Target, a DUF1659 domain-containing protein from Bacillota: MAIVSTELEGKVTLVLNNGVDGDGNTLTKSKSFSKLKPEATDEDIYSVISGMASLQEKPVVAVRKTEEYDLVDQA

Starting binder, a nanobody of 117 residues: QVQLVESGGGLVQPGGSLRLSCAASRSSLSDSPYGWYRQAPGKERESVASHFDDDLIFYADSVKGRFTISRDNAKNTVYLQMNSLKPEDTAVYYCTTADLRRGRQSWGQGTQVTVSS

Predicted starting complex, target first:
Amino acid sequence: MAIVSTELEGKVTLVLNNGVDGDGNTLTKSKSFSKLKPEATDEDIYSVISGMASLQEKPVVAVRKTEEYDLVDQA
Amino acid sequence: QVQLVESGGGLVQPGGSLRLSCAASRSSLSDSPYGWYRQAPGKERESVASHFDDDLIFYADSVKGRFTISRDNAKNTVYLQMNSLKPEDTAVYYCTTADLRRGRQSWGQGTQVTVSS
């Protein structure tokens, strides 16, 4: 059995604080940019997104990177 | 690589309006964040407007209520509508978009906006 991990296209998500609900839970608003195999470092990705988001009134909760893999038996 | 070409700048009196255009070529803007920056003489370049989604549009406090960013996907073009212009809006305006795969921004050549009586 020869299991190979194959990286799929990932995504980067900008997550903003969008206030609180009636129970005190933080609400968020987000936008994802999918179909990426980033060649850039995490620092470069963060810098671009945070720089372009610098004007926004809502606090940035996260710049979230998501990676996915298939595990495939190539025996 | 995307190429960005700004147009629509010029000389206008205080209180006037201009619409800047930014035509993109060699790549689509449809799934990228984009925005407008400006740089006045002797000042640092500053962000004016950013668009991440139709409900994630941000403006500098100094231009809120006067400037509107928009996009026409069929023409692959971004706009900045500038109303109620003031002398302090005088600057070179640059269009930009993010290339998240490469971790960098692409920039246009800039277009001059001058607000003077």

The site on the target combined helix residues V48, I49 and M52 with strand residues L14, L16 and F33 in a hydrophobic surface, bordered by charged residues including K29, K31, K37, E39 and E57. Numbering runs sequentially along each chain and follows no antibody scheme. All structures and binding outcomes were computed, and none was measured. Each swap was made on the working design, the best one obtained up to that point.

## Design 1: P33I

Given P33I in CDR1, the variant was expected to bind the target better than the starting nanobody. Isoleucine lay against target F33 and M52, as proline had, while binder Y37 gained a hydrogen bond to the M52 backbone. The benefit may have come from releasing proline's constraint on the loop. The swap was kept.

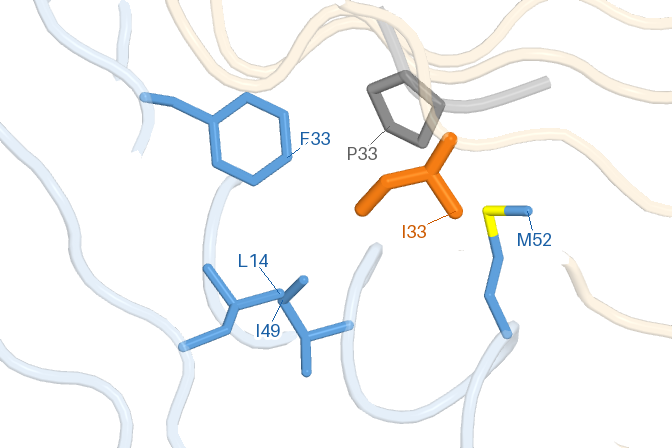
P33I, with the old side chain in gray, the new one in orange and target L14, F33, I49 and M52 in blue. Only one of the repeated predictions is pictured each time, with dashes for its possible hydrogen bonds; only those that persist from model to model count as bonds in the text.

## Design 2: F58M

The F58M swap in CDR2 was predicted to help binding. Phenylalanine had rested on target L16, L55 and Q56, whereas methionine met A53, Q56 and P59. Binder S47 and D55 also gained hydrogen bonds to the target backbone, suggesting that a flexible side chain let its neighbours settle. F58M joined P33I in the working design.

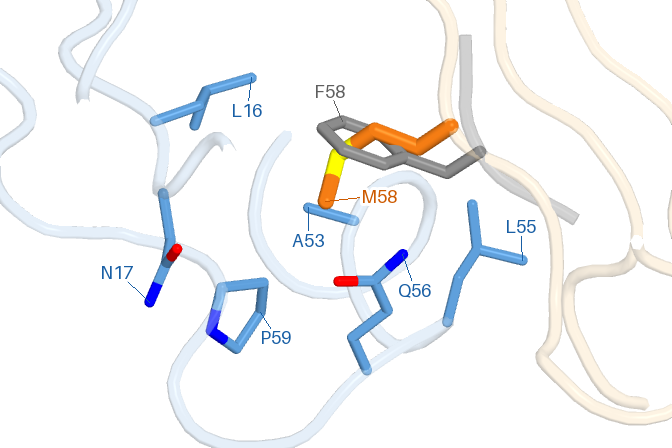
F58M beside target L16, A53, L55, Q56 and P59.

## Design 3: R104L

In the model, R104L in CDR3 left affinity about the same. Arginine had only grazed target E39, and leucine found no steady partner. Binder R102 lost its salt bridge to E39, with no evident net cost. The swap was not kept.

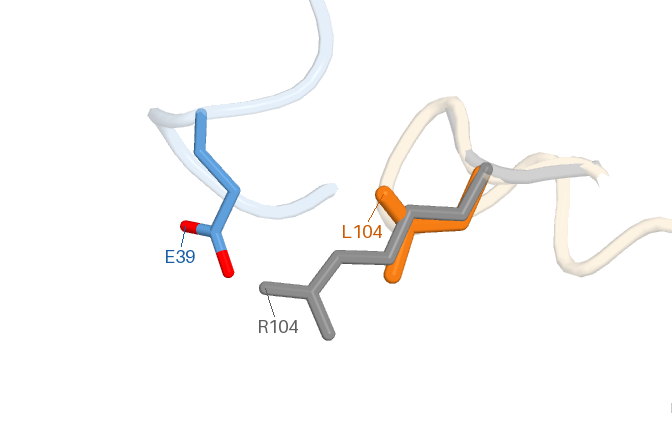
R104L near target E39.

## Design 4: L100F

Weaker binding was computed for L100F in CDR3. Leucine had reached target L14, F33, V48 and I49, and phenylalanine retained all but L14. A rigid ring probably fitted less well in this space between helix and strand. The working design kept its leucine.

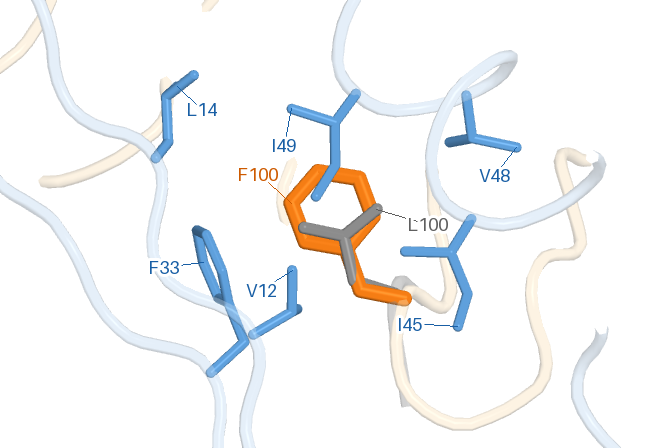
L100F among target L14, F33, V48 and I49.

## Design 5: S50Y

The model suggested that S50Y in CDR2 lowered affinity. Tyrosine still touched target M52 but lacked serine's hydrogen bond to its backbone, and binder Y37 lost its hold on M52 as well. The position appeared to need a small polar group, and serine was retained.

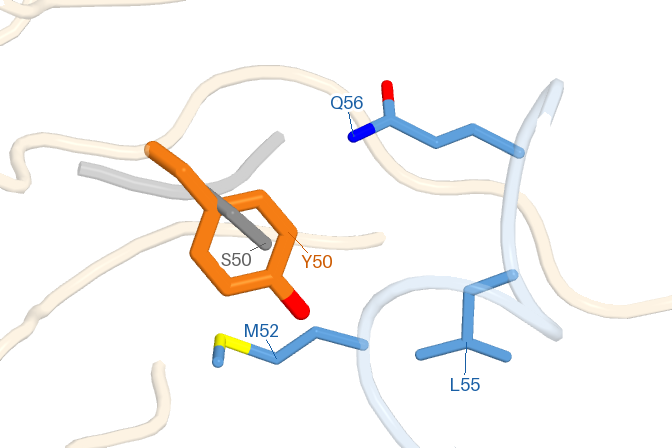
S50Y beside target M52, L55 and Q56.

## Design 6: L100I

With L100I, the variant was expected to surpass the working design in binding. Isoleucine kept target F33, V48 and I49 and gave up L14, while binder L56 gained target K58 and binder M58 gained target L16 and E57. Much the same had happened with phenylalanine, so the contacts alone did not explain the gain, though the compact, branched shape may have fitted better. L100I was carried forward with P33I and F58M.

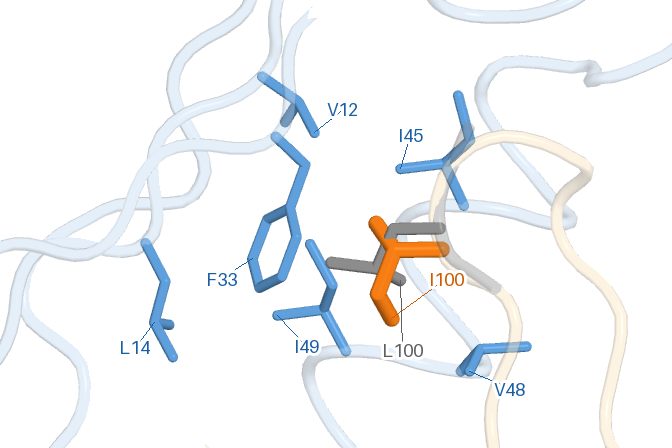
L100I among target L14, F33, V48 and I49.

## Design 7: I33E

The I33E swap in CDR1 was predicted to be neutral for binding. Glutamate leaned on target F33 as isoleucine had. This tolerance suggested that the earlier gain here owed more to removing proline than to adding a hydrophobic group. Isoleucine stayed.

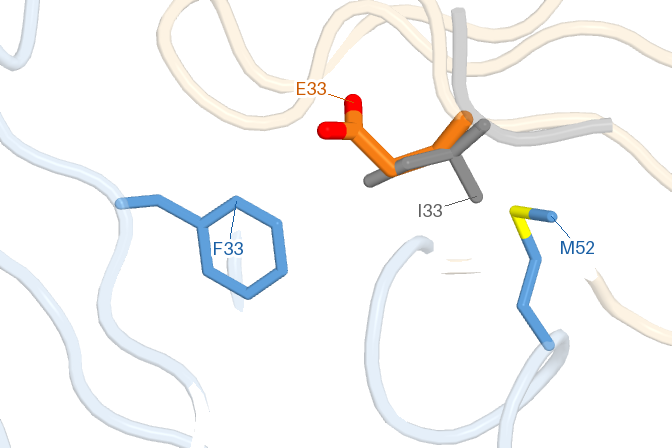
I33E beside target F33 and M52.

## Design 8: R104L

R104L, now made alongside binder I100, preserved the modelled affinity. Arginine had brushed target E39 and V48, and leucine only brushed V48. The position seemed too peripheral to matter, and the working design was unchanged.

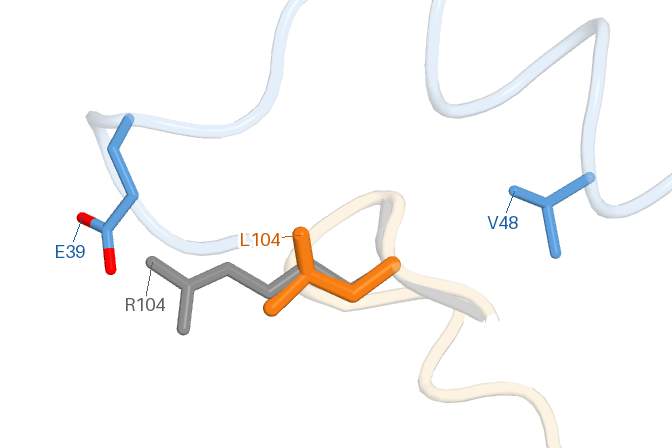
R104L near target E39 and V48.

## Design 9: R101W

For R101W in CDR3, the computed binding was far weaker. Arginine had lain along target S34 and K35, with hydrogen bonds to the backbone of S34 and K37. Tryptophan spread onto target K11, V12, F33, P38 and I45, and the backbone pairing moved to E39 and A40. Its broader contact may have come at the price of a displaced loop. The swap was discarded.

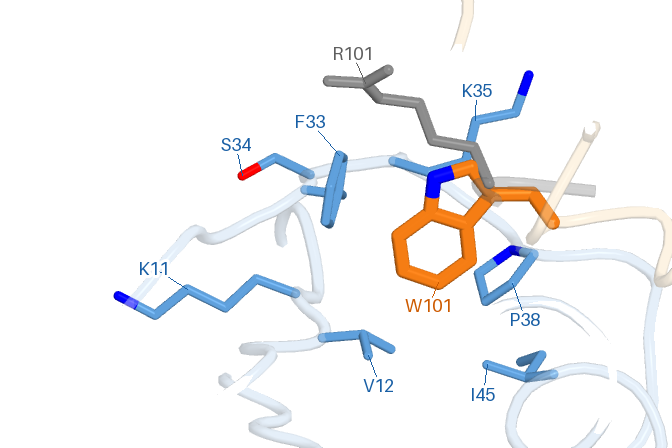
R101W among target K11, V12, F33, S34, K35, P38 and I45.

## Design 10: L56D

According to the model, L56D in CDR2 left affinity much lower than before. Leucine had packed against target L16, K29 and K58. Aspartate formed salt bridges with K29 and K31, but binder Y37 and S50 lost their hydrogen bonds to target M52. Charge pairs, which compete with water, apparently could not replace nonpolar packing, and leucine was retained.

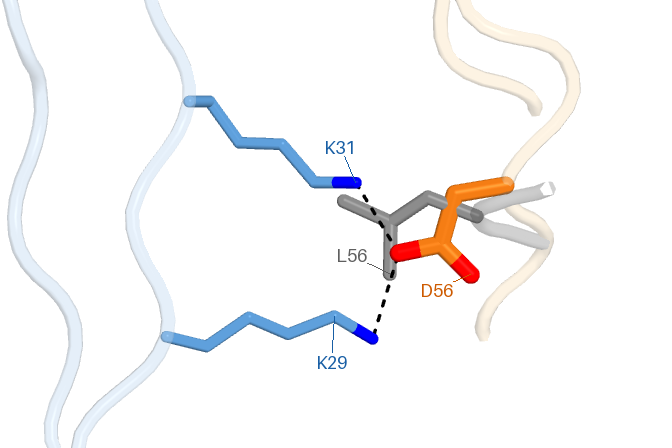
L56D near target K29 and K31, with the old binder laid onto the new pose.

## Design 11: L29I

Given L29I in CDR1, the variant was expected to bind about as well as the working design. Neither side chain made lasting contact with the target, which probably explained the indifference. The swap was not adopted.

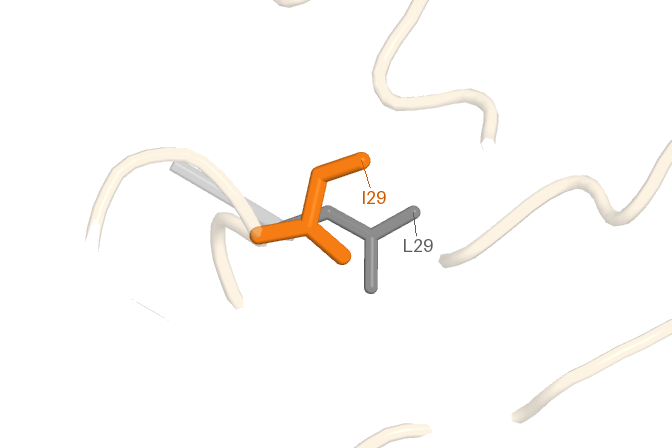
L29I, with no target residue close enough to be drawn.

## Design 12: I100Y

The I100Y swap in CDR3 was predicted to hurt binding severely. Tyrosine held on to target F33 but lost V48 and I49 on the helix. As with phenylalanine, the ring seemed a poor fit, and a hydroxyl in nonpolar surroundings may have added to the penalty. Isoleucine remained.

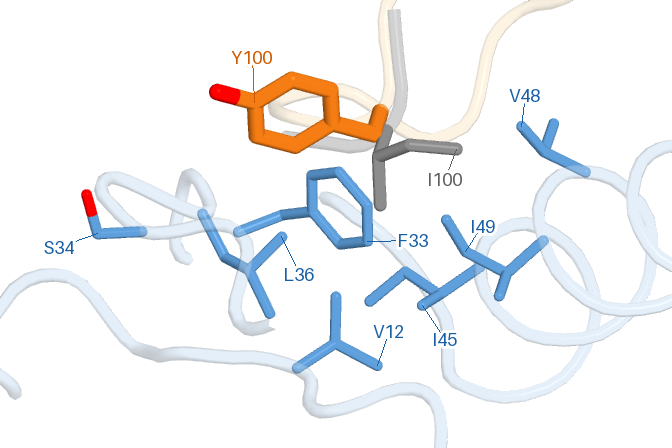
I100Y among target F33, L36, I45, V48 and I49.

## Design 13: F52D

F52D in CDR2 badly compromised the predicted affinity. Phenylalanine had bridged target L14, F33, M52 and A53, whereas aspartate made only a salt bridge with K31. The binder shifted on the target, and its Y37 and S50 lost their hydrogen bonds to target M52. The ring appeared to be an anchor and was retained.

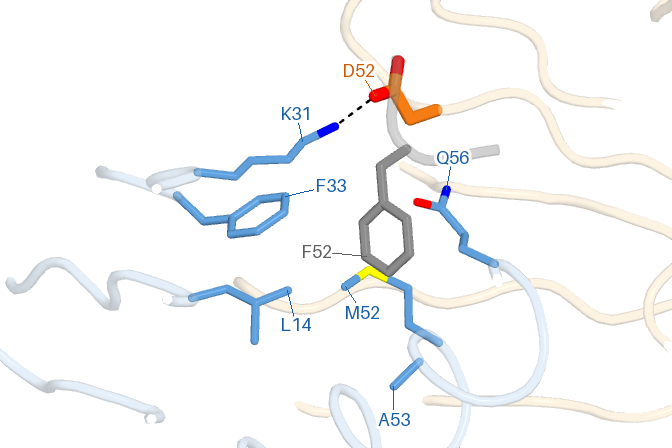
F52D among target L14, K31, F33, M52 and A53.

## Design 14: L56Y

Essentially unaltered binding was computed for L56Y. Tyrosine kept the packing against target L16 and K29 and added a hydrogen bond to the N17 backbone, while binder D53 lost its salt bridge to target K31. Another large side chain could apparently serve here, with gains and losses balancing. The working design kept leucine.

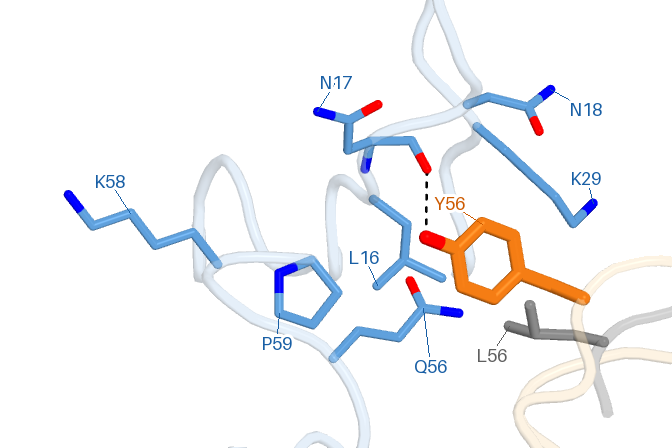
L56Y beside target L16, N17, K29 and K58.

## Design 15: F52N

The model suggested that F52N left affinity far lower. Asparagine barely reached target K31 and F33, and the hydrogen bonds from binder Y37 and S50 to target M52 again disappeared. Since a neutral residue fared poorly too, loss of the hydrophobic ring was a likelier cause than aspartate's charge. The swap was rejected.

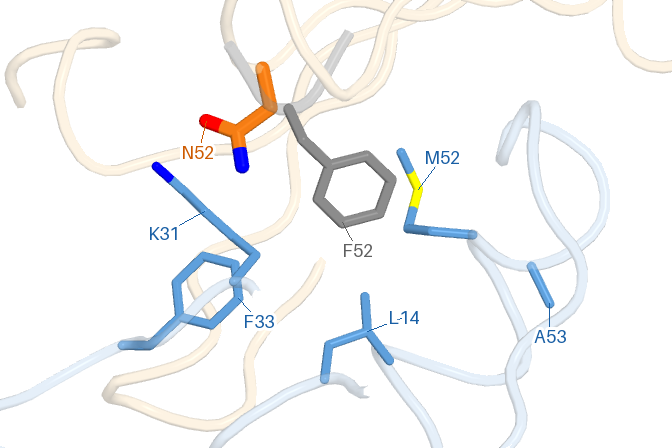
F52N among target L14, K31, F33, M52 and A53.

## Design 16: Y59M

With Y59M in CDR2, the variant was expected to match the working design in binding. Both residues made a backbone hydrogen bond to target E57, an interaction that seemed to depend little on the side chain. Tyrosine stayed.

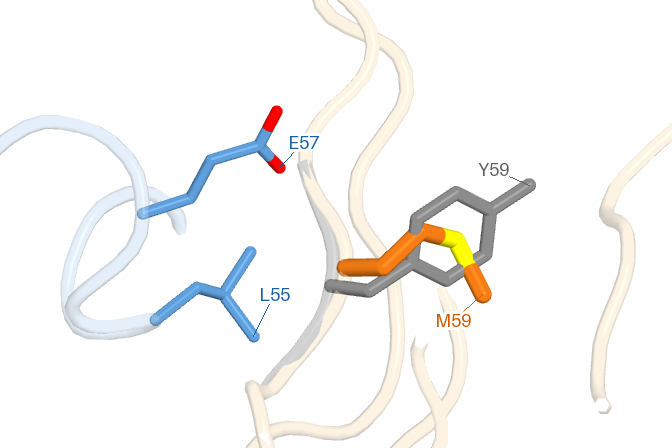
Y59M near target L55 and E57.

## Design 17: R102D

The R102D swap in CDR3 was predicted to hurt binding. Arginine had packed against target K37, despite their like charges, and formed a salt bridge with E39. Aspartate hardly touched K37 or A40 and lost the bridge, so it was probably too short to profit from its reversed charge. Arginine was retained.

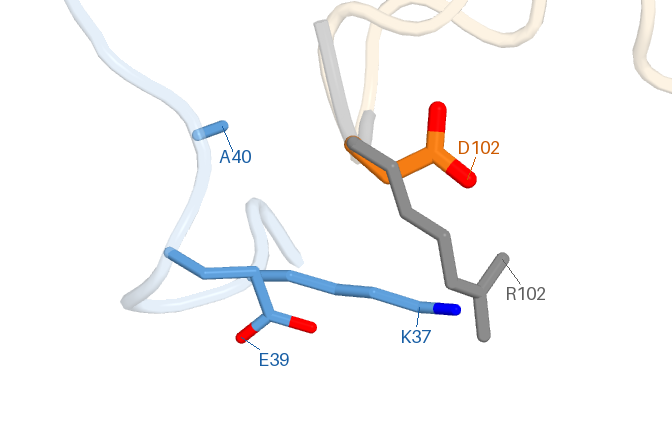
R102D near target K37, E39 and A40.

## Design 18: L56S

L56S sharply reduced the modelled affinity. Serine made a hydrogen bond to target K31 but gave up leucine's packing on L16, K29 and K58. Together with the aspartate and tyrosine variants, this pointed to a need for bulk and nonpolar surface. The swap was discarded.

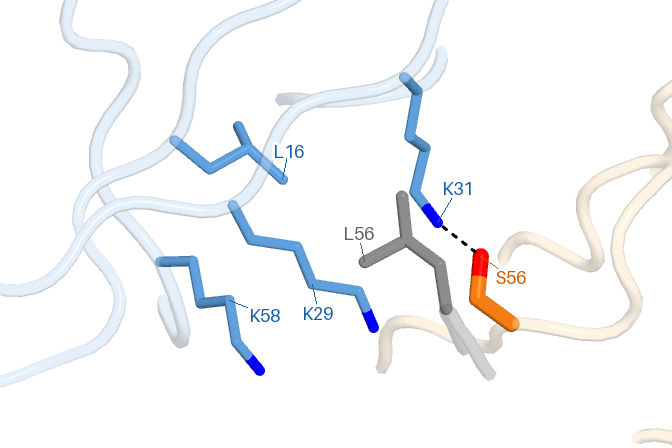
L56S beside target L16, K29, K31 and K58.

## The final design and the target's preferences

Design 6, carrying P33I, F58M and L100I, was the best overall. It was predicted to bind far better than the starting nanobody, although confidence in its modelled interface was moderate.

Final sequence: QVQLVESGGGLVQPGGSLRLSCAASRSSLSDSIYGWYRQAPGKERESVASHFDDDLIMYADSVKGRFTISRDNAKNTVYLQMNSLKPEDTAVYYCTTADIRRGRQSWGQGTQVTVSS

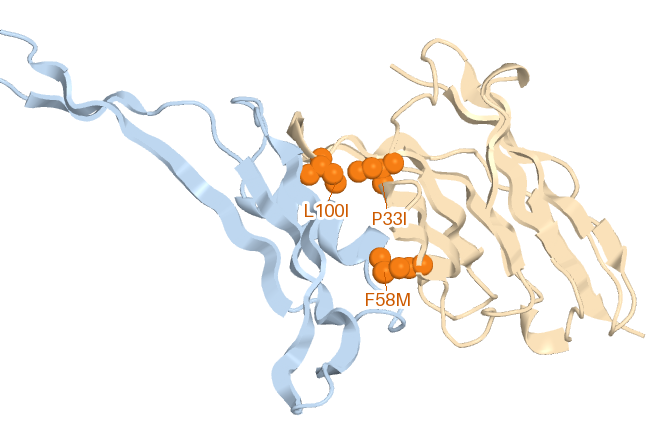
The whole final complex, with the target in pale blue, the binder in pale orange and the side chains that differ from the start as orange spheres.

The predictions favored a binder that covered the target's hydrophobic surface with side chains of suitable shape. Binder position 52 did best with phenylalanine, spanning target L14, F33, M52 and A53. Position 100 preferred isoleucine to leucine, and either to an aromatic ring, against target F33, V48 and I49. Position 56 called for a large residue, leucine or tyrosine, over target L16 and K29. Methionine was favored over phenylalanine at 58, and at 33 isoleucine improved on proline, with glutamate doing about as well.

Around this core, the predictions favored a small serine at binder position 50, bonded to the backbone of target M52, and arginines at 101 and 102 along the target stretch from S34 to E39. The swaps tried at binder positions 29, 59 and 104 made little difference. The changes to avoid were short polar or acidic residues at 52 and 56, aromatic rings at 50, 100 and 101, and charge reversal at 102. In these models, a new salt bridge or hydrogen bond did not make up for lost hydrophobic packing at 52 or 56.